# Reading an antibody interface on a Planktothrix peptidase

The target is a peptidase from an unclassified Planktothrix, possibly a single domain of it.

Target sequence: MVINTGDVTKTLPPQVDTKVRETVAKETGVIAKDIKIVEARQQTWPDTCLGLATTDEICGQMLVPGWRVVVSDGRQTWVYRTDIQGRIIRLESSELIFNINYD

Starting antibody Fv: VH: QVQLVQSGGEVKKPGASVKVSCKASGYSFTDGIISWVRQAPGQGLEWMGWIALGDGETKYAQKVQGRVSMTIDTHTSTANMELRSLRSDDTAVYYCAKAVLEDKDEEWGIEREVWGQGTTVTVSS VL: DVVMTQSPLSLPVTLGQPASISCRSSQSLLDYDGINFLSWFQQRPGQSPRRLIYKASTRDSGVPDRFSGSGSGTDFTLKISRVEAEDVGVYYCMQYLQLPITFGGGTKVEIK

Here is the predicted structure of the unmutated complex.
Amino acid sequence: MVINTGDVTKTLPPQVDTKVRETVAKETGVIAKDIKIVEARQQTWPDTCLGLATTDEICGQMLVPGWRVVVSDGRQTWVYRTDIQGRIIRLESSELIFNINYD
Amino acid sequence: QVQLVQSGGEVKKPGASVKVSCKASGYSFTDGIISWVRQAPGQGLEWMGWIALGDGETKYAQKVQGRVSMTIDTHTSTANMELRSLRSDDTAVYYCAKAVLEDKDEEWGIEREVWGQGTTVTVSS
Amino acid sequence: DVVMTQSPLSLPVTLGQPASISCRSSQSLLDYDGINFLSWFQQRPGQSPRRLIYKASTRDSGVPDRFSGSGSGTDFTLKISRVEAEDVGVYYCMQYLQLPITFGGGTKVEIK
Repeated sequence: MVINTGDVTKTLPPQVDTKVRETVAKETGVIAKDIKIVEARQQTWPDTCLGLATTDEICGQMLVPGWRVVVSDGRQTWVYRTDIQGRIIRLESSELIFNINYD
Repeated sequence: QVQLVQSGGEVKKPGASVKVSCKASGYSFTDGIISWVRQAPGQGLEWMGWIALGDGETKYAQKVQGRVSMTIDTHTSTANMELRSLRSDDTAVYYCAKAVLEDKDEEWGIEREVWGQGTTVTVSS
Repeated sequence: DVVMTQSPLSLPVTLGQPASISCRSSQSLLDYDGINFLSWFQQRPGQSPRRLIYKASTRDSGVPDRFSGSGSGTDFTLKISRVEAEDVGVYYCMQYLQLPITFGGGTKVEIK
């Protein structure tokens, strides 16, 4: 028995894991094998836009069960919000990991 | 088993501010939303906004935007709604309502909704 | 804003008889997933509102099965199959497809 999955609240379902990785690769150009799921938390979102509505976006005002997923390629992190099945995947934020000092 | 208990009624003068509290018992205060709805005397229901308990994100009705603040205090399981620059047409009963998903089936959760008892705010000169 | 129009404004009913309340929205409440973002609320005299129905037809927990919701798009109906004395109050429909959330004007149900 080995418990070295990191500090996650619940295990991200494989199909959601796959869809998140595909989305990250498509949107960022990062090779899928270089993407690591750093954290995954099940979270309830306030609307059908996962709380990330843009101007003029129509978002149904119902609670949506989903995931907050932190991914990294070792240089940058991204935070994505998904519904429970990974049908909707939205970028919440991104951030560079450490100040990379390239000359 | 789940209750929302609101603060007592208040009488205010125009231009003042009011803060209405909404305390949850019997629930985890970390999931779902708290909505605020008011009802003027003899009138229907008017949505004021909501606050998401997960990250504190808020949405406000345009009519009160700029005058309202909704906050949460997870230590005391209390949501607060502050309405500033009060006018006589803010006289109403103010309700909080909590929505949360139950994970009883693995597809969409069953949404539950509980309302507080209401807080009467009277604005008069 | 989505305008919600209820009829009738007042509904006197006889105990044990059915009652029907209409709600119409100024634009469709049906999303692309086939969900109608429409709820029905009951407010008994002197009490807080209570949700009866959400998603147009799904009864909330603890709501008696004499209450049913139907309709889609812009036209919705709340039915009470056999009115009981405890059903007196004002009933509101509410759309929650988009902000601001808006309510119908209410239908007052009274026993005649």

Every structure and outcome here comes from computer prediction, and none is measured in an experiment. H: and L: mark the binder's heavy and light chains, each numbered sequentially; unprefixed residues belong to the target.

The starting design covers two neighbouring stretches, Thr44 to Thr48 and Ile58 to Pro65. The heavy chain surrounds Pro46 and Leu63, while the light chain lies against Met62 and hydrogen-bonds, backbone to backbone, with Gly60 and Gln61. Each variant is compared with the baseline, the best design so far.

## Around Pro46 and Gln61

Problem: What happens with H:W50Y in CDR-H2 and H:E111Y in CDR-H3?

Solution: The variant scores level with the baseline, which stays. Tyrosine keeps tryptophan's contact with Pro46 but loses its hydrogen bond to Gln61. H:Tyr111 meets Leu63 as glutamate did, while H:Leu101 loses several contacts, so the new rings bring no evident gain.

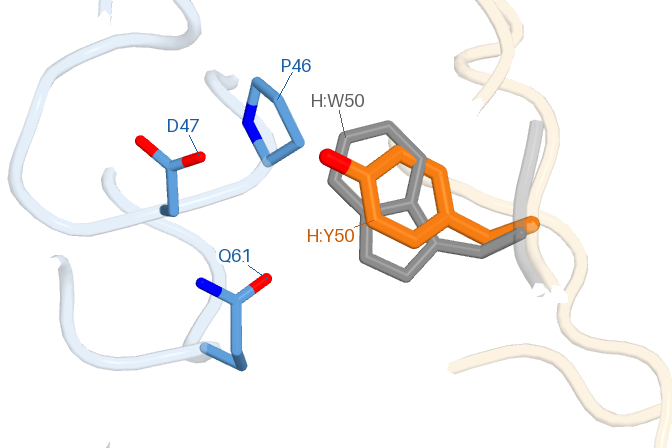
H:W50Y near Pro46, Asp47 and Gln61, with the old side chain gray, the new one orange and target residues blue. Each close-up shows one of several predicted models, with close polar atoms joined by dashes; the description keeps to bonds found in a majority of the models.

Problem: How about H:A52T and H:E111R, with L:Y96R and L:I101P in CDR-L3?

Solution: This scores far below the baseline. The model cannot place it reliably, so its contacts are unknown. All four positions previously touch the target, and proline may distort the loop holding Gln61.

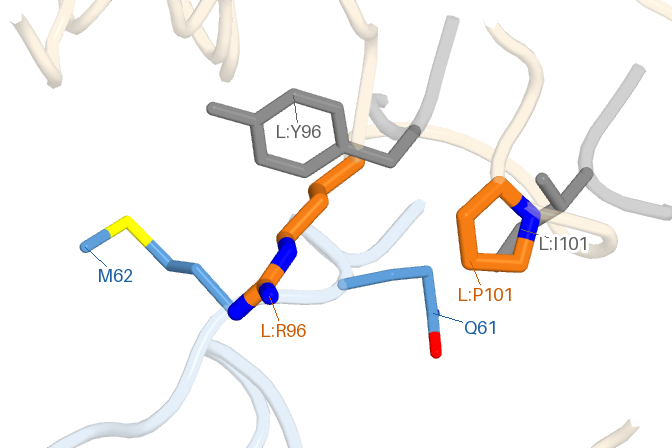
L:Y96R and L:I101P beside Gln61 and Met62.

Problem: What follows from H:W50V with L:I101T?

Solution: The variant is expected to be a stronger binder and becomes the baseline. Valine gives up tryptophan's contacts with Pro46 and Gln61, while threonine still rests against Gln61. Smaller side chains may relieve crowding around this polar residue, though neither swap is tested alone.

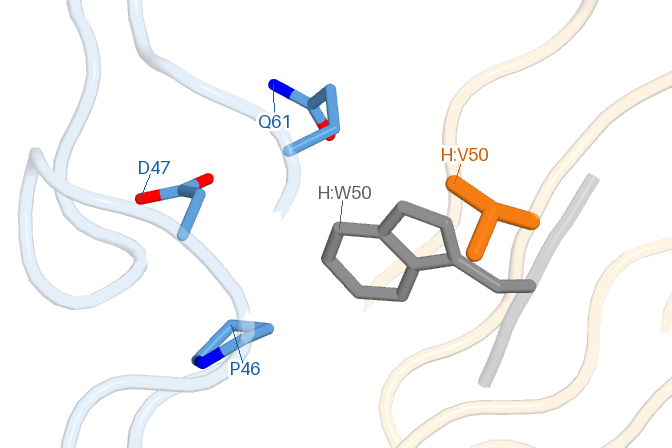
H:W50V near Pro46, Asp47 and Gln61.

Problem: Do H:I33V in CDR-H1 and L:D33T in CDR-L1 change the prediction?

Solution: Hardly, and the baseline stands. The shorter valine only grazes Pro46 and Leu63, and threonine loses aspartate's faint contact with Arg87. Isoleucine's full reach appears dispensable here.

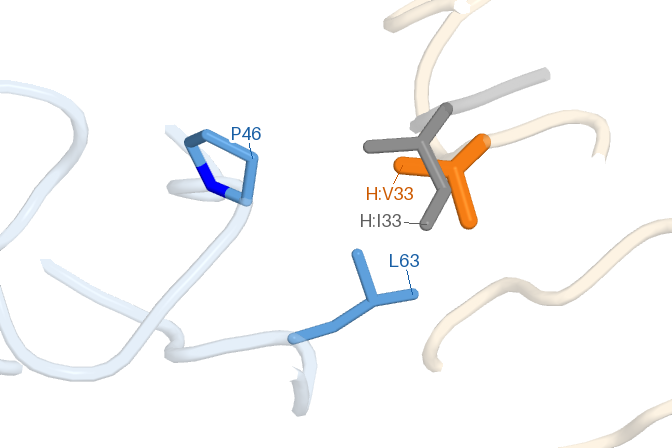
H:I33V beside Pro46 and Leu63.

## The Trp45 strand and Leu63

Problem: What do H:G54F in CDR-H2 and H:K104P in CDR-H3 do?

Solution: They score above the baseline, and both carry forward. Where glycine has no lasting contact, phenylalanine lies against Gln43, Trp45 and Arg81, plausibly burying new surface. Proline trades lysine's hydrogen bond to Thr44 for a backbone bond to Gln42. The gain comes despite H:Asp55 losing its salt bridge to Arg81.

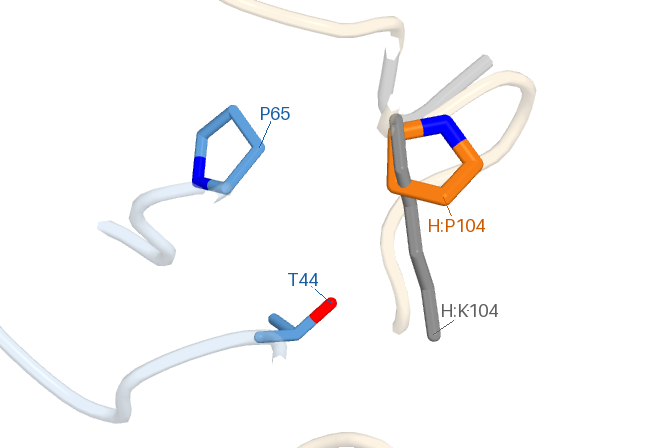
H:K104P near Thr44 and Pro65.

Problem: Where do H:I33T, H:E57K, H:A99L and L:D33E take the design?

Solution: To an expected stronger binder, and a new baseline. H:Thr33 keeps Pro46 but releases Leu63, which H:Leu99 now presses against where alanine scarcely reached. H:Glu111 switches from leaning on Leu63 to hydrogen-bonding its backbone. H:Lys57 and L:Glu33 only brush Gly51 and Arg87. A better hydrophobic fit at Leu63 is plausible, but the four swaps share the credit.

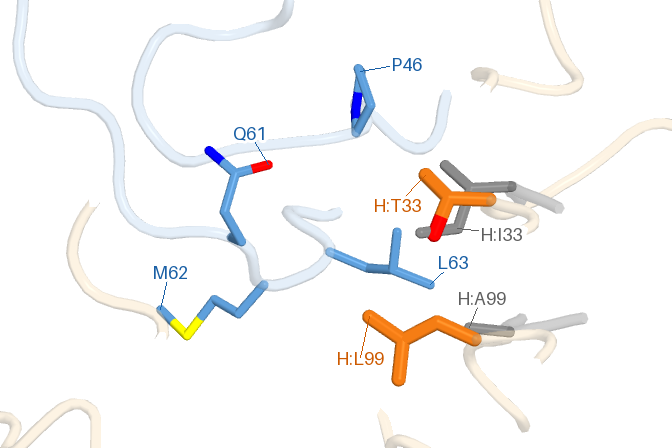
H:I33T and H:A99L around Pro46, Gln61, Met62 and Leu63.

Problem: What comes of H:F54Y with L:Y32T?

Solution: The score is about unchanged, and neither is kept. Tyrosine preserves the ring contacts with Gln43 and Trp45 and adds a hydrogen bond to Arg68, while threonine gives up a marginal contact with Ile88. The new bond may merely replace one to water.

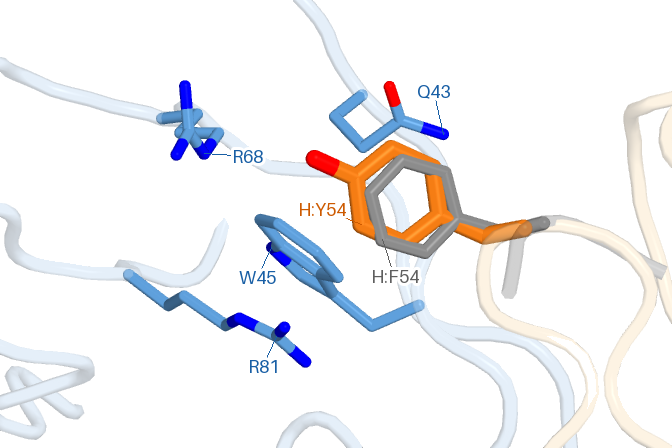
H:F54Y among Gln43, Trp45, Arg68 and Arg81.

Problem: And H:T33I, H:F54T, H:G109D and L:L99A?

Solution: This variant is expected to be a far weaker binder. Threonine at H:54 loses Trp45 and only skims Gln43 and Thr44. Isoleucine regains Leu63, but the H:Glu111 hydrogen bond disappears. L:Ala99 still meets Gln61, and H:Asp109 stays off the target. Losing the ring is a likely cost, though not an isolated one.

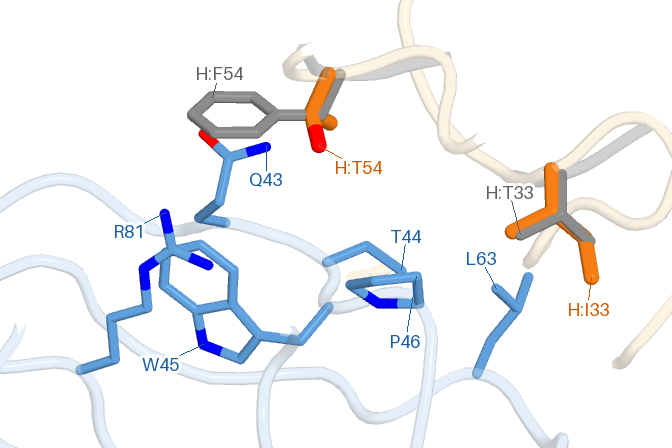
H:F54T and H:T33I near Gln43, Thr44, Trp45, Pro46, Leu63 and Arg81.

## The Met62 loop and its surroundings

Problem: How does H:D105Y fare alongside L:F37L in CDR-L1?

Solution: It scores far below the baseline, with no trustworthy placement. H:Asp105 has no persistent contact to lose, whereas L:Phe37 spans Thr48, Gly60 and Met62. Leucine may be unable to replace that broad, flat surface, although the new tyrosine could also interfere.

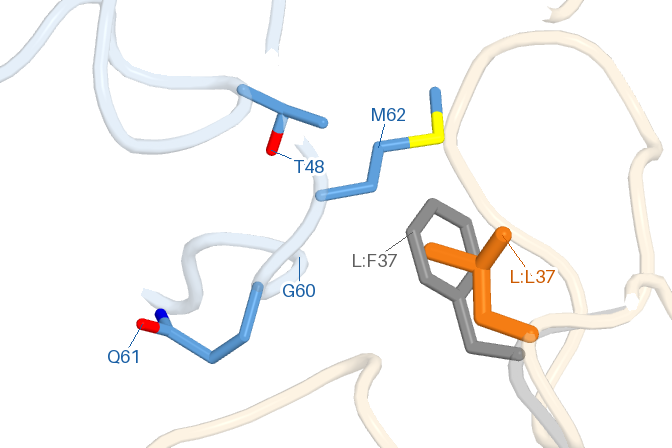
L:F37L near Thr48, Gly60, Gln61 and Met62, with the variant laid onto the baseline's pose.

Problem: What if H:F54Y is paired with H:D105S?

Solution: The result is on a par with the baseline, which remains. Tyrosine again keeps Gln43 and Trp45 and bonds to Arg68; serine, like aspartate, stays clear of the target. Either aromatic ring seems to serve at H:54.

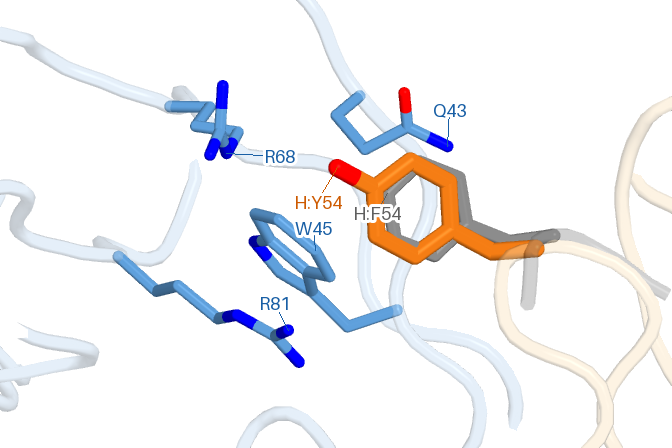
H:F54Y with Gln43, Trp45, Arg68 and Arg81.

Problem: What is the effect of L:E33L and L:T101I?

Solution: A much weaker binder is expected. Leucine loses the faint Arg87 contact, and isoleucine still touches Gln61, but the antibody shifts. H:Leu99 and H:Leu101 leave Leu63 as H:Val100 moves against Gln61, Met62 and Leu63. Extra bulk at L:101 may push the binder out of place, consistent with the earlier gain involving threonine.

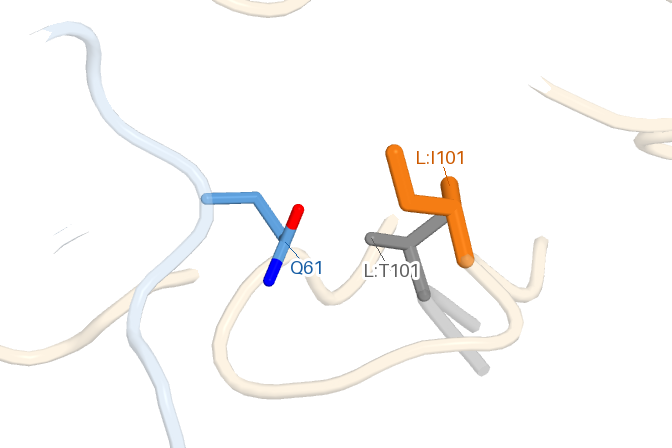
L:T101I beside Gln61.

Problem: How do H:V100E, H:E106K, L:E33A and L:K55Y in CDR-L2 compare?

Solution: They score below the baseline. Tyrosine sits more fully on Met62 than lysine does, but the binder moves and L:Thr101 loses Gln61. Alanine leaves Arg87, while H:Glu100 and H:Lys106 only graze Leu63 and Pro65. One fuller contact apparently cannot offset the rearrangement.

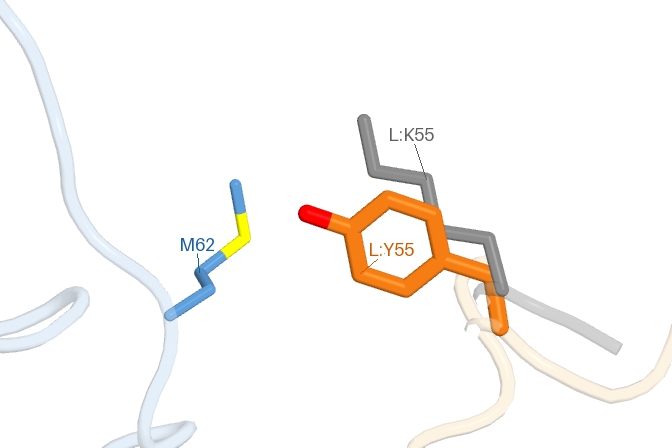
L:K55Y beside Met62.

## CDR-L3 and the heavy-chain loops

Problem: What about H:T33Y, H:D55Y, H:E107Y and L:L97V?

Solution: The variant scores far below the baseline, and its position is too uncertain to read. Tyrosine may crowd Pro46 where threonine fits, and branched valine could disturb the L:97 backbone bond to Gly60. The other tyrosines replace acids that only brush Arg81 and Ile84.

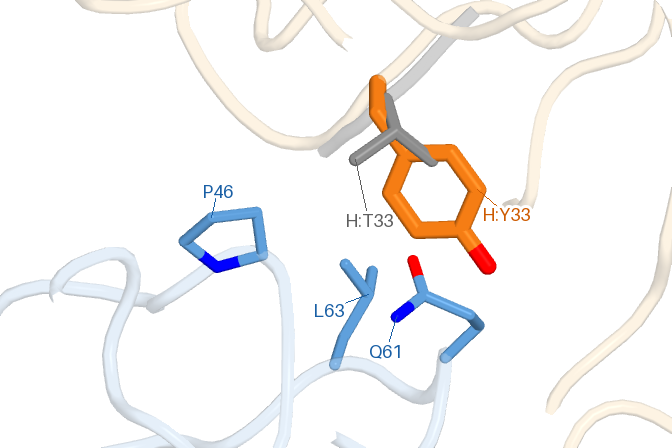
H:T33Y near Pro46, Gln61 and Leu63, with the variant laid onto the baseline's pose.

Problem: Where does H:T33I with L:Y96I land?

Solution: It scores below the baseline. H:Ile33 adds Leu63 to its Pro46 contact, and L:Ile96 keeps tyrosine's packing and backbone bond with Gln61. These contacts do not explain the drop.

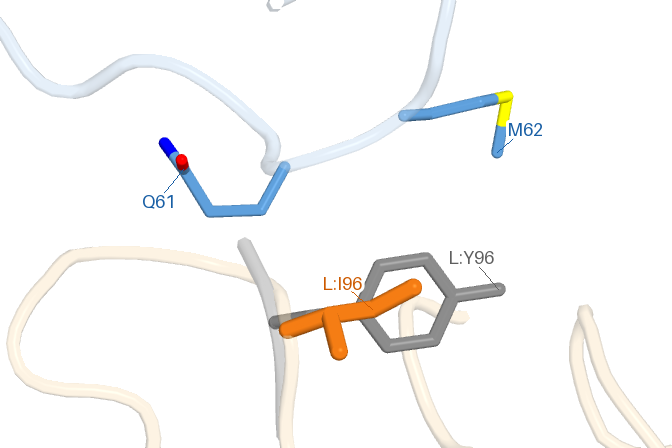
L:Y96I beside Gln61 and Met62.

Problem: What do H:L101P and H:E106D do in CDR-H3?

Solution: They are expected to make a weaker binder. Leucine bridges Thr44, Leu63 and Pro65, whereas proline reaches only Leu63. Neither acid at H:106 holds the target, so the lost hydrophobic bridge is the likelier cause.

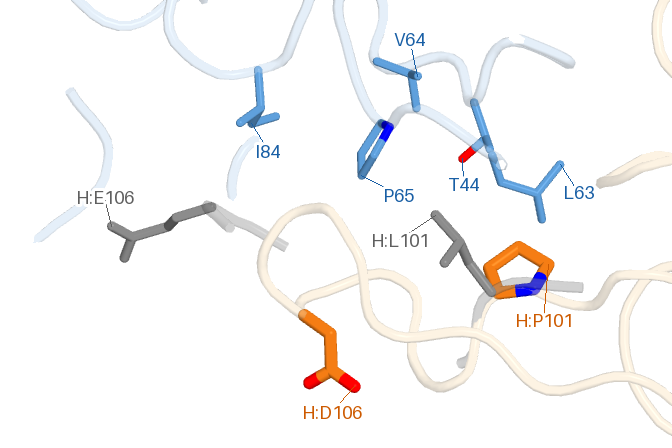
H:L101P and H:E106D near Thr44, Leu63, Val64, Pro65 and Ile84.

Problem: How does H:A52L with H:E106T turn out?

Solution: The pair scores below the baseline. Leucine meets Pro46 just as alanine does, threonine makes no lasting contact, and L:Thr101 loses Gln61. The larger side chain may nudge the binder without reaching anything new.

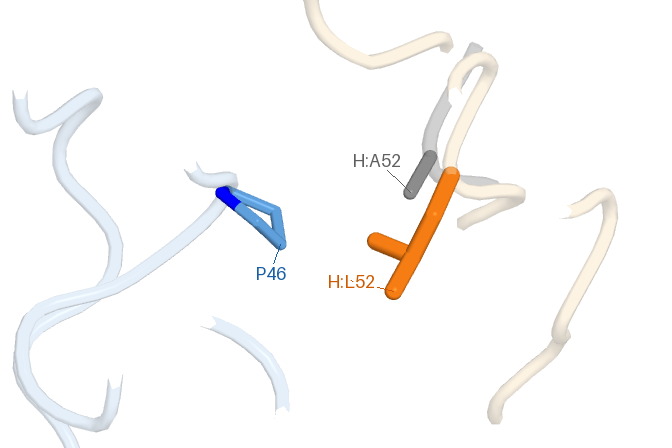
H:A52L beside Pro46.

## The whole interface

The best design is the sixth variant, which scores far above the start and has a confidently predicted interface. It carries H:I33T, H:W50V, H:G54F, H:E57K, H:A99L, H:K104P, L:D33E and L:I101T.

Final sequence: VH: QVQLVQSGGEVKKPGASVKVSCKASGYSFTDGTISWVRQAPGQGLEWMGVIALFDGKTKYAQKVQGRVSMTIDTHTSTANMELRSLRSDDTAVYYCAKLVLEDPDEEWGIEREVWGQGTTVTVSS VL: DVVMTQSPLSLPVTLGQPASISCRSSQSLLDYEGINFLSWFQQRPGQSPRRLIYKASTRDSGVPDRFSGSGSGTDFTLKISRVEAEDVGVYYCMQYLQLPTTFGGGTKVEIK

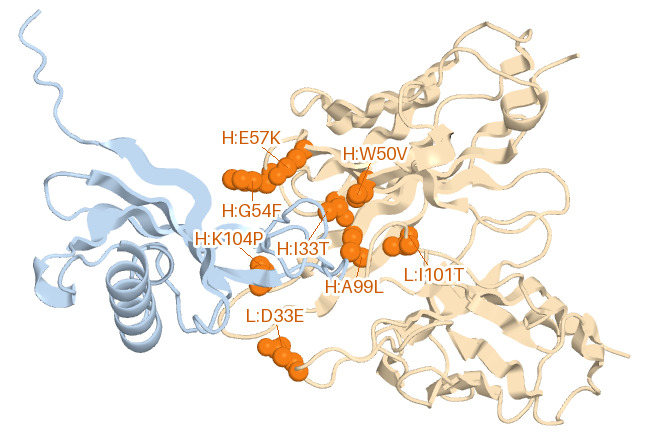
The final complex, with the target pale blue, the binder pale orange and side chains that differ from the start as orange spheres.

Because the swaps come in groups, preferences at single positions are inferences. The predictions favor an aromatic ring at H:54 against Gln43 and Trp45, and modest side chains at H:33 and H:52 around Pro46. They favor leucines at H:99 and H:101 over Leu63, with H:Glu111 bonding to its backbone. On the light chain, they favor L:Phe37 across Thr48, Gly60 and Met62, intact backbone bonds from L:Tyr96 and L:Leu97 to Gln61 and Gly60, and a small, polar L:Thr101.

The predictions suggest avoiding added bulk beside Pro46 or Gln61, and avoiding smaller replacements for H:Phe54, H:Leu101 or L:Phe37.